Substitutions in a minibinder against a bacterial acetyltransferase

The target is an acetyltransferase from Companilactobacillus paralimentarius.

Target sequence: MKGAHKMTCQTDLFKLDSRLVDQNQRLLQHLNTGRTCSRETNQLLSEIFGYQLDPTNEIRLPFHTDYGRNIKLGKNIFINCNVTMIDIGTIKIGDDVIIGPDTTLLTTDYSTSKKSQL

Starting binder sequence: MEIEKNIDGFKVKMTYQSMSGKFVFYVVPEDSEIDENNFSGDYVVVVASAKTLEEAEERAKEIIKELLQ

Modelled complex:
């Protein structure tokens, strides 16, 4: 009986798509270590986020995220260098926001069972 | 100057950001930990800007209504 097989592969996952997580980490490594022009940077970030990043946004590098697909950006946003977004939950950034260097926005995998209404 | 309020189970933190000339505000679940450069929302962090404190508060209330959907 191979009881341990299922325990190590499936039951420990957050509900994130692990293949996308792996792909996006590779893209982030390329982005943060390579020489990309601003068009290529926009394309790579758009692929990481899963939607076309509005060209009015500027994200300085390095940029760090766990997943990327739970980050929702508006327009005319400036994100300074070394910003970390841990987007296991949802991160939403509205229009015209400026985020300073070394800022961390962190969300966690939150059980959908409600914190009960007391 | 920093202003923090609790609205319907959410913490709203508003500060004037001189570089943009606007107020930036954060909406996070009430028990979230926030310090100088770390915004640790539980399941959600929303960051937005507004021209005045009054606008920031009204937009924060709208955001909270959407989150409570």
């Amino acid at each position: 009986m191979k009881g341990a097989h299922k325990m190590t592969c499936q039951t420990d996952l957050f509900k994130l798509d692990s293949r996308l997580v792996d792909q996006n980490q590779r893209l982030l490594q390329h982005l943060n270590t390579g020489r990309t022009c601003s068009r290529e940077t926009n394309q790579l970030l758009s692929e990481i986020f899963g939607y076309q990043l509005d060209p009015t946004n500027e994200i300085r590098l390095p940029f760090h995220t766990d997943y990327g697909r739970n980050i929702k950006l508006g327009k005319n946003i400036f994100i300074n260098c070394n910003v970390t977004m841990i987007d296991i939950g949802t991160i939403k950034i509205g229009d015209d926001v400026i985020i300073g260097p070394d800022t961390t926005l962190l969300t966690t995998d939150y059980s959908t069972s409600k914190k009960s209404q007391l | 100057m920093e202003i923090e309020k609790n609205i319907d189970g959410f913490k709203v933190k508003m500060t004037y950001q001189s570089m943009s000339g606007k107020f930036v505000f954060y909406v996070v679940p009430e028990d979230s930990e926030i310090d100088e450069n770390n915004f640790s929302g539980d399941y959600v962090v929303v960051v937005a800007s507004a021209k005045t404190l009054e606008e920031a508060e009204e937009r924060a209330k709208e955001i909270i209504k959407e989150l409570l959907q």

Every structure and every verdict on binding here comes from computation, not from experiment.

Trial 1 makes the binder substitutions Asn37→Arg/Gly41→Glu/Tyr43→Arg/Val44→Glu, and the variant ranks lower than the starting design. Positions 37 and 41 lose their backbone hydrogen bonds to target Thr104 and Leu106, and Arg43 trades the tyrosine's contact with target Tyr110 for Thr107. Glu44 gains a salt bridge to target Lys92, but the binder shifts and its Phe39 loses part of its hold. Weakened backbone pairing is a plausible cause, though no single substitution can be blamed.

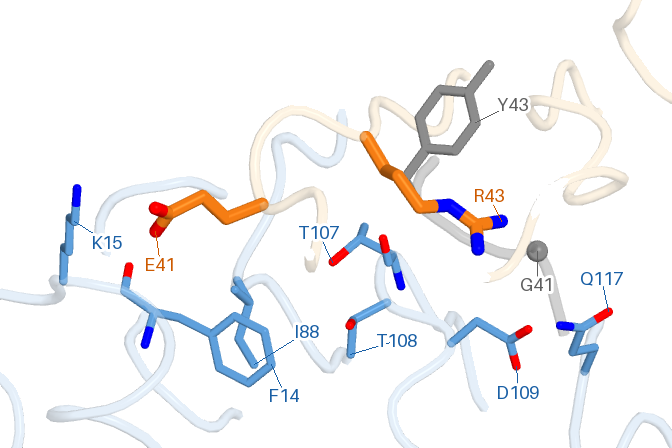
Tyr43→Arg and Gly41→Glu near target Phe14, Ile88 and Thr107, with old side chains in gray, new ones in orange and target residues in blue. Throughout, dashed lines are the polar contacts of just the one model drawn; some don't hold up in repeat predictions, and the text doesn't count them.

Trial 2 makes Val44→Glu alone, and the predicted effect is negative. This strand residue still touches target Thr90 and adds the salt bridge to Lys92, while the binder's Tyr43 loses contact with target Tyr110. Glutamate favors strands less than valine does, and an exposed salt bridge may not repay that cost.

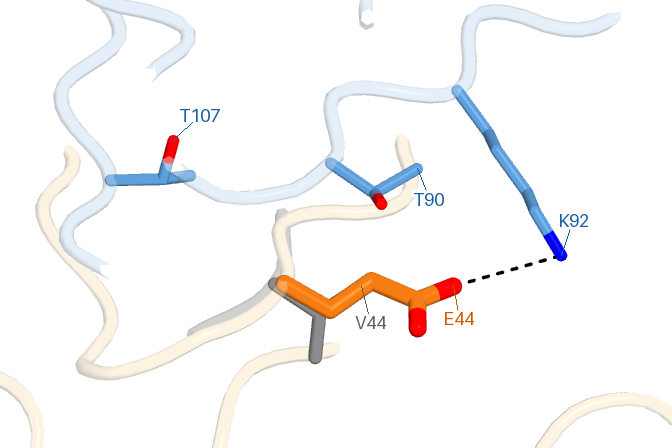
Val44→Glu with target Thr90, Lys92 and Thr107.

In trial 3, Val45→Asn is predicted to diminish binding sharply. Val45 forms backbone hydrogen bonds with target Thr90 and Lys92 and rests its side chain against Thr107. Asn45 keeps only a contact with Lys92. A polar residue with little preference for strands probably undermines both the packing and the pairing.

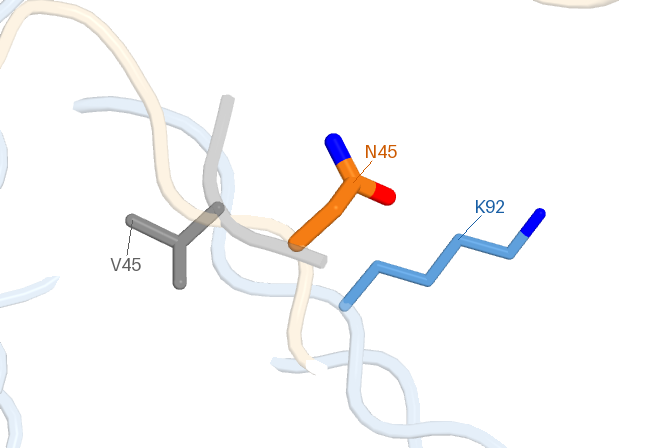
Val45→Asn beside target Lys92, with the old binder laid onto the new pose.

Trial 4, Tyr43→Phe/Val44→Tyr/Val45→Thr/Val46→Trp, comes out far behind in the prediction. The new aromatic residues merely preserve existing contacts with target Tyr110, Thr90 and Lys92. Thr45 keeps the backbone bonds but loses the contact with target Thr107. Putting a hydroxyl in place of a methyl there may be costly, but the added bulk on either side could also be responsible.

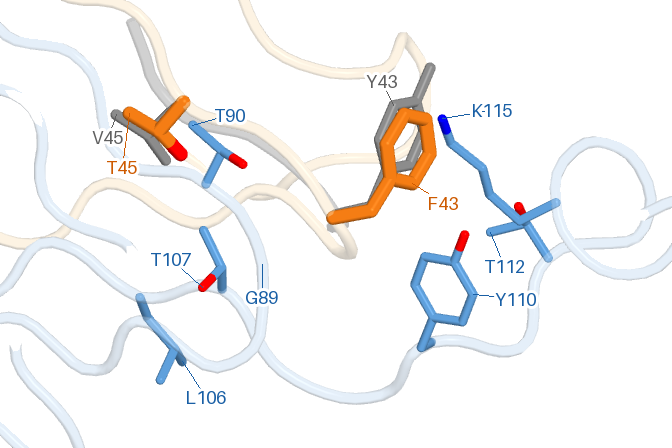
Tyr43→Phe and Val45→Thr with target Thr90, Thr107 and Tyr110.

Trial 5 makes Phe39→Leu, which leaves the ranking about level. Leucine retains the backbone bonds to target Thr104 and Leu106 and the contact with Leu105, giving up the one with Thr103. The aromatic ring appears dispensable, but with no gain the starting design remains the incumbent, the best so far.

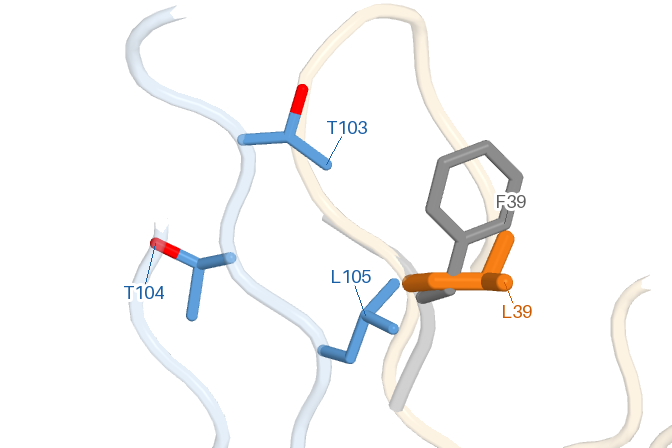
Phe39→Leu with target Thr103, Thr104 and Leu105.

With Val45→Glu in trial 6, the design ranks much lower. The prediction finds no reliable placement for the binder, so new contacts cannot be read. The valine lies against target Thr107 between paired backbones, where shielding a charge from water would probably be expensive.

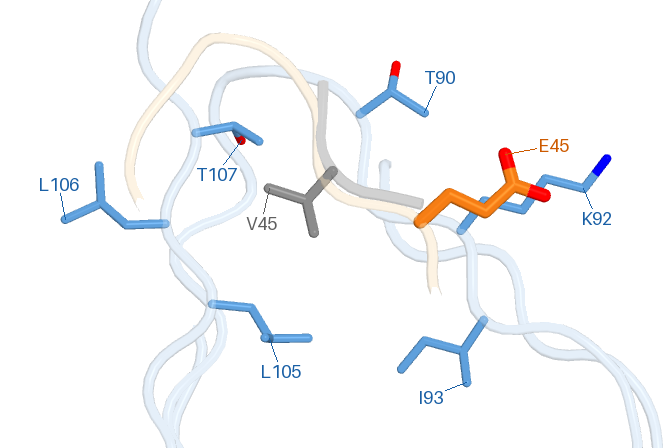
Val45→Glu near target Thr90, Leu105 and Thr107, with the variant laid onto the earlier design's pose.

Trial 7, Val45→Ile, is predicted to boost binding. Isoleucine keeps the backbone bonds to target Thr90 and Lys92 and the contact with Thr107, and now also reaches Leu105. Like valine, it is hydrophobic and beta-branched, meaning that it forks close to the backbone, a shape that suits strands. Its extra carbon seems to fill available space. This variant becomes the incumbent.

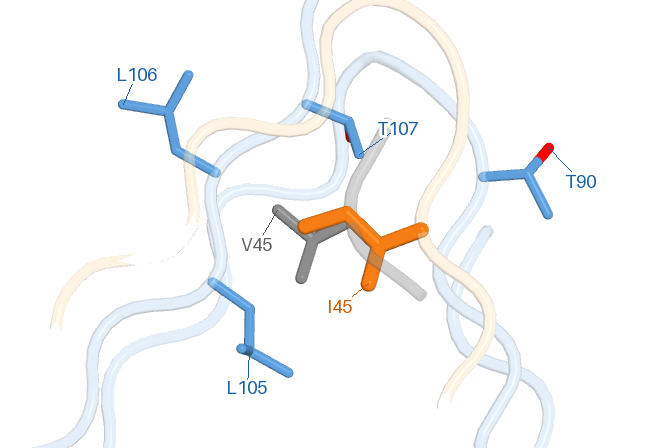
Val45→Ile with target Thr90, Leu105 and Thr107.

For trial 8, Tyr43→Thr/Ala48→Val/Ser49→Phe, the predicted effect is strongly negative, and the binder's position becomes uncertain. In the incumbent, Tyr43 lies against target Tyr110, Ala48 grazes Val97, and Ser49 hydrogen-bonds to the backbone of Asp95. The substitutions remove a ring at one end of this stretch and a hydroxyl at the other, while adding bulk. Their effects cannot be separated.

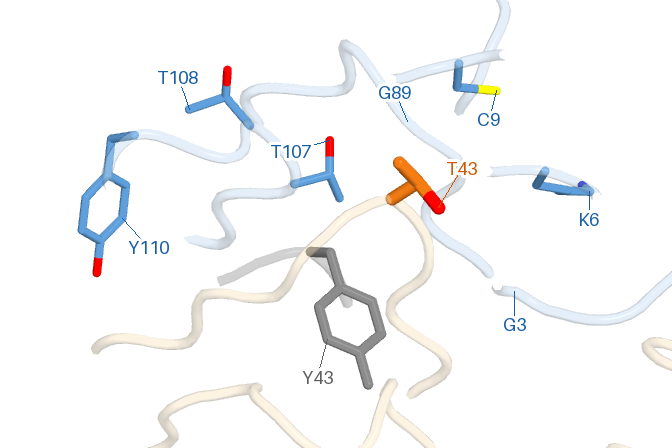
Tyr43→Thr with target residues including Gly89, Thr108 and Tyr110.

Trial 9 combines Met19→Glu/Val44→Met/Ile45→Met and ranks far below the incumbent. Loop position 19 only brushes target Ile98 either way, and Met44 still touches Thr90. Met45 keeps its backbone bonds and target Leu105 but loses Thr107, while the binder's Val46 comes away from Lys92. Two flexible methionines may hold the strand less firmly than the branched residues do, suggesting that hydrophobicity alone is not enough.

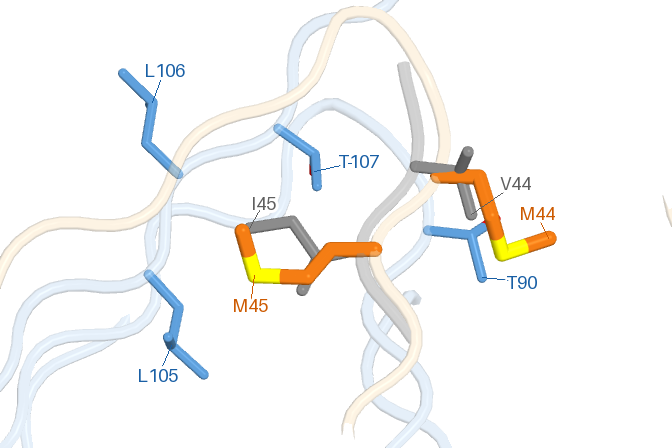
Ile45→Met and Val44→Met with target Thr90, Leu105 and Thr107.

In trial 10, Gly41→Met comes out well behind in the prediction, a large loss. The new side chain touches target Leu106 and Thr108, but the glycine's backbone bond to Leu106 disappears, as do those from the binder's Asn37 and Phe39. The methionine seems to pry the paired strands apart.

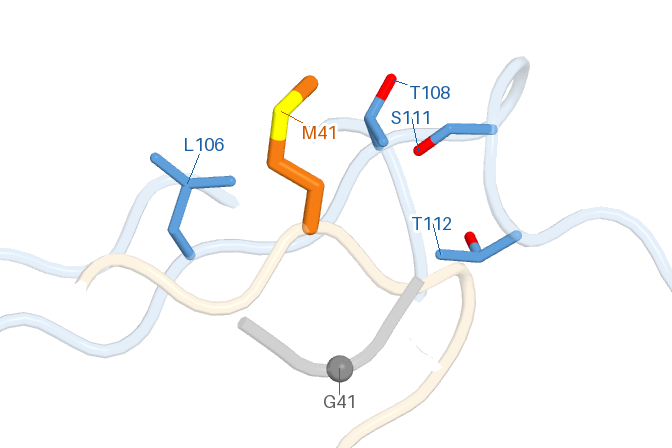
Gly41→Met near target Leu106 and Thr108, with the old binder laid onto the new pose.

Trial 11 makes Met19→Glu/Asn38→Lys/Gly41→Ala/Val47→Ile, and the variant ranks higher. Ala41 keeps the backbone bond to target Leu106 and adds one to Thr108, though the binder's Asp42 loses its own backbone bond there. Ile47 stays paired with target Lys92 and Gly94 and extends its packing from Val97 to Leu105. Positions 19 and 38 remain peripheral. The modest enlargements at 41 and 47 are the likeliest contributors, although neither is isolated. All four substitutions pass into the new incumbent.

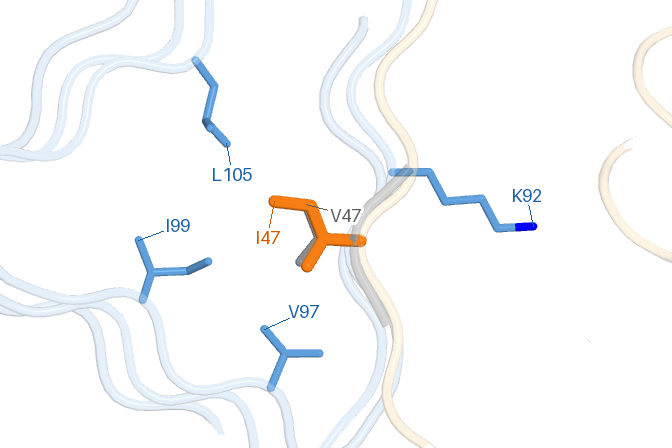
Val47→Ile with target Val97, Ile99 and Leu105.

Trial 12, Asn37→Ser/Phe39→Leu/Tyr43→Met, is predicted to leave binding roughly unchanged. Ser37 keeps the backbone bond to target Thr104 but drops the contacts with Asp102 and Thr103, and Leu39 behaves like the phenylalanine. Met43 preserves its backbone bonds and exchanges target Tyr110 for Gly89, Thr108 and Asp109. Losses and gains may cancel, and the incumbent stays.

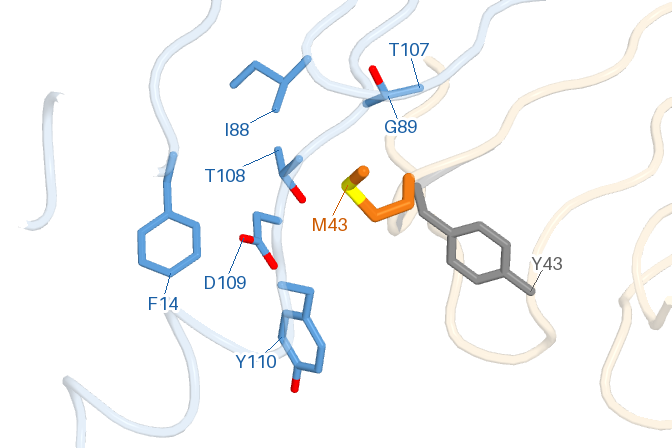
Tyr43→Met with target Gly89, Thr108, Asp109 and Tyr110.

For Ala41→Val in trial 13, the predicted effect is large and negative. Valine retains the backbone bonds to target Leu106 and Thr108 and even adds a contact with Thr107, so the contacts do not explain the drop. Taken with the methionine result, it suggests that there is room for little more than a methyl group.

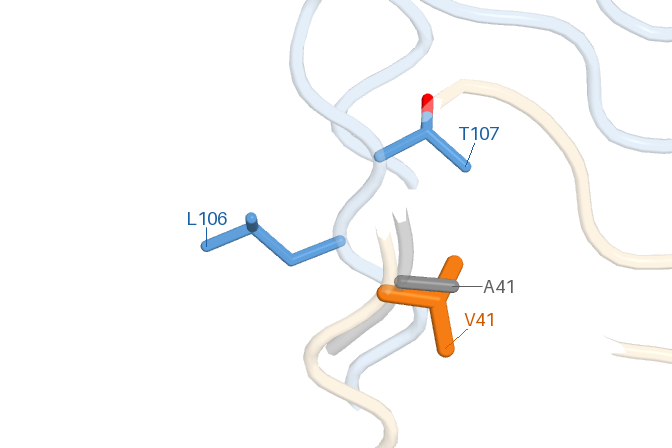
Ala41→Val with target Leu106 and Thr107.

Trial 14, Lys22→Arg/Phe39→Ala/Asp42→Pro, comes out ahead in the prediction. Arg22 maintains the salt bridge to target Asp96. Ala39 gives up the contact with target Leu105 but keeps its backbone bonds, and Pro42 trades a hydrogen bond to Thr108 for packing against Ser111. The binder's unchanged Asp31 now hydrogen-bonds to target Ser111 and Ser116 and touches Ser113. Proline's rigidity may help organize this end of the interface, but the credit belongs to the set, which forms the new incumbent.

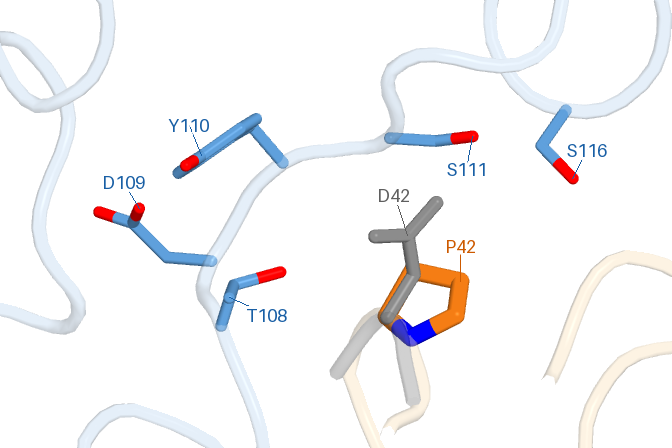
Asp42→Pro with target Thr108, Ser111 and Ser116.

Trial 15 introduces Ala39→Leu/Ile47→Gly/Ala48→Ile/Ser49→Met and is predicted to diminish binding greatly, leaving no trustworthy model of the complex. Glycine removes the side chain that meets target Val97 and Leu105, and methionine cannot replace the serine's hydrogen bond to Asp95. Since Leu39 is tolerated in earlier designs, suspicion falls on positions 47 to 49.

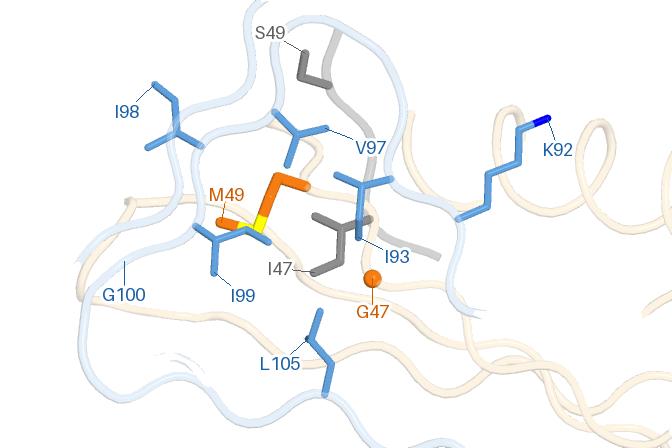
Ile47→Gly and Ser49→Met with target residues including Val97, Ile98 and Leu105.

With Gln17→Glu in trial 16, the variant ranks far lower. Gln17, on another binder strand, hydrogen-bonds to the backbone of target Ile98. Glu17 makes no lasting contact, and the binder docks differently. The two side chains are similar in shape, but charged glutamate cannot donate a hydrogen bond, which may be what this site requires.

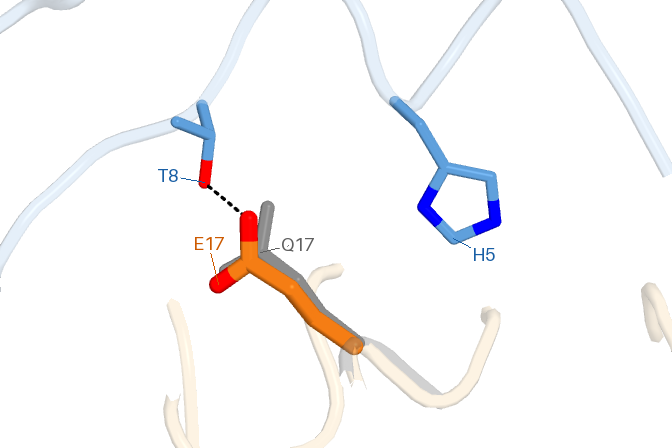
Gln17→Glu with target His5 and Thr8, the old binder laid onto the new pose.

Trial 17 makes Glu19→Leu/Lys38→Gln/Ser40→Asp, and the predicted effect is about neutral. Before and after, these residues only skim target Ile98, Thr104 and Leu106, respectively, which probably explains their tolerance. The binder's Asp31 loses its bond to target Ser116 without evident cost, and the incumbent stands.

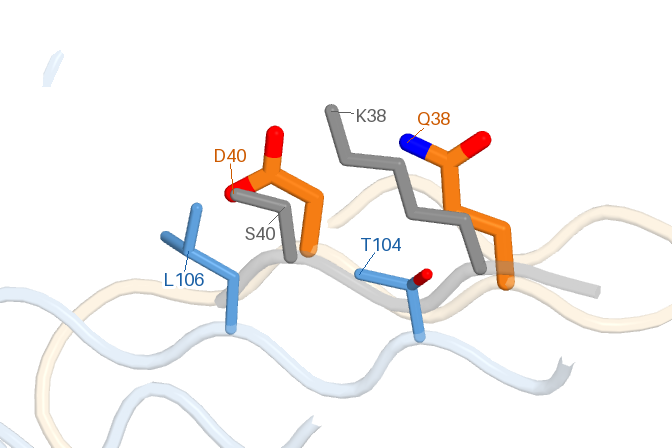
Lys38→Gln and Ser40→Asp with target Thr104 and Leu106.

The best design overall is that of trial 14. It ranks far higher than the start, and its interface is predicted with confidence. It carries Met19→Glu/Lys22→Arg/Asn38→Lys/Phe39→Ala/Gly41→Ala/Asp42→Pro/Val45→Ile/Val47→Ile.

Final binder sequence: MEIEKNIDGFKVKMTYQSESGRFVFYVVPEDSEIDENKASAPYVIVIASAKTLEEAEERAKEIIKELLQ

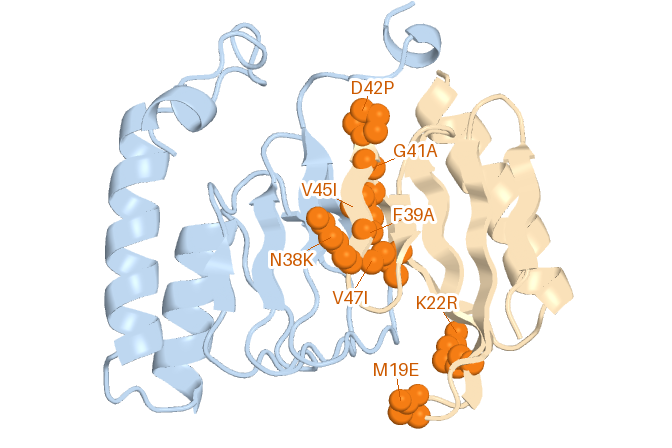
The whole final complex, with the target in pale blue, the binder in pale orange and side chains that differ from the start as orange spheres.

For this target, the predictions favor a binder that pairs its backbone along two strands. Binder positions 37, 39 and 41 follow target Thr104 to Thr108, while 43, 45 and 47 follow Thr90 to Gly94. Position 45 does best with a hydrophobic, beta-branched side chain, isoleucine over valine, against target Leu105 and Thr107. Isoleucine also appears to suit position 47, beside target Val97 and Leu105. Position 41 needs to stay as small as alanine or glycine, whereas 39 accepts phenylalanine, leucine or alanine.

Around this core, the predictions favor glutamine at binder position 17 for the backbone of target Ile98, and valine over glutamate at 44. The best design also has a positive charge at 22 for target Asp96, serine at 49 for Asp95, and Pro42 and Asp31 against the serine-rich stretch from target Ser111, though none of these is tested alone. Binder positions 19, 38 and 40 seem permissive. The changes to avoid are polar or charged residues at 45, bulk at 41, glutamate at 17, and probably combined remodelling of 47 to 49. An added salt bridge or side-chain contact does not by itself improve predicted binding, least of all when backbone pairing is lost.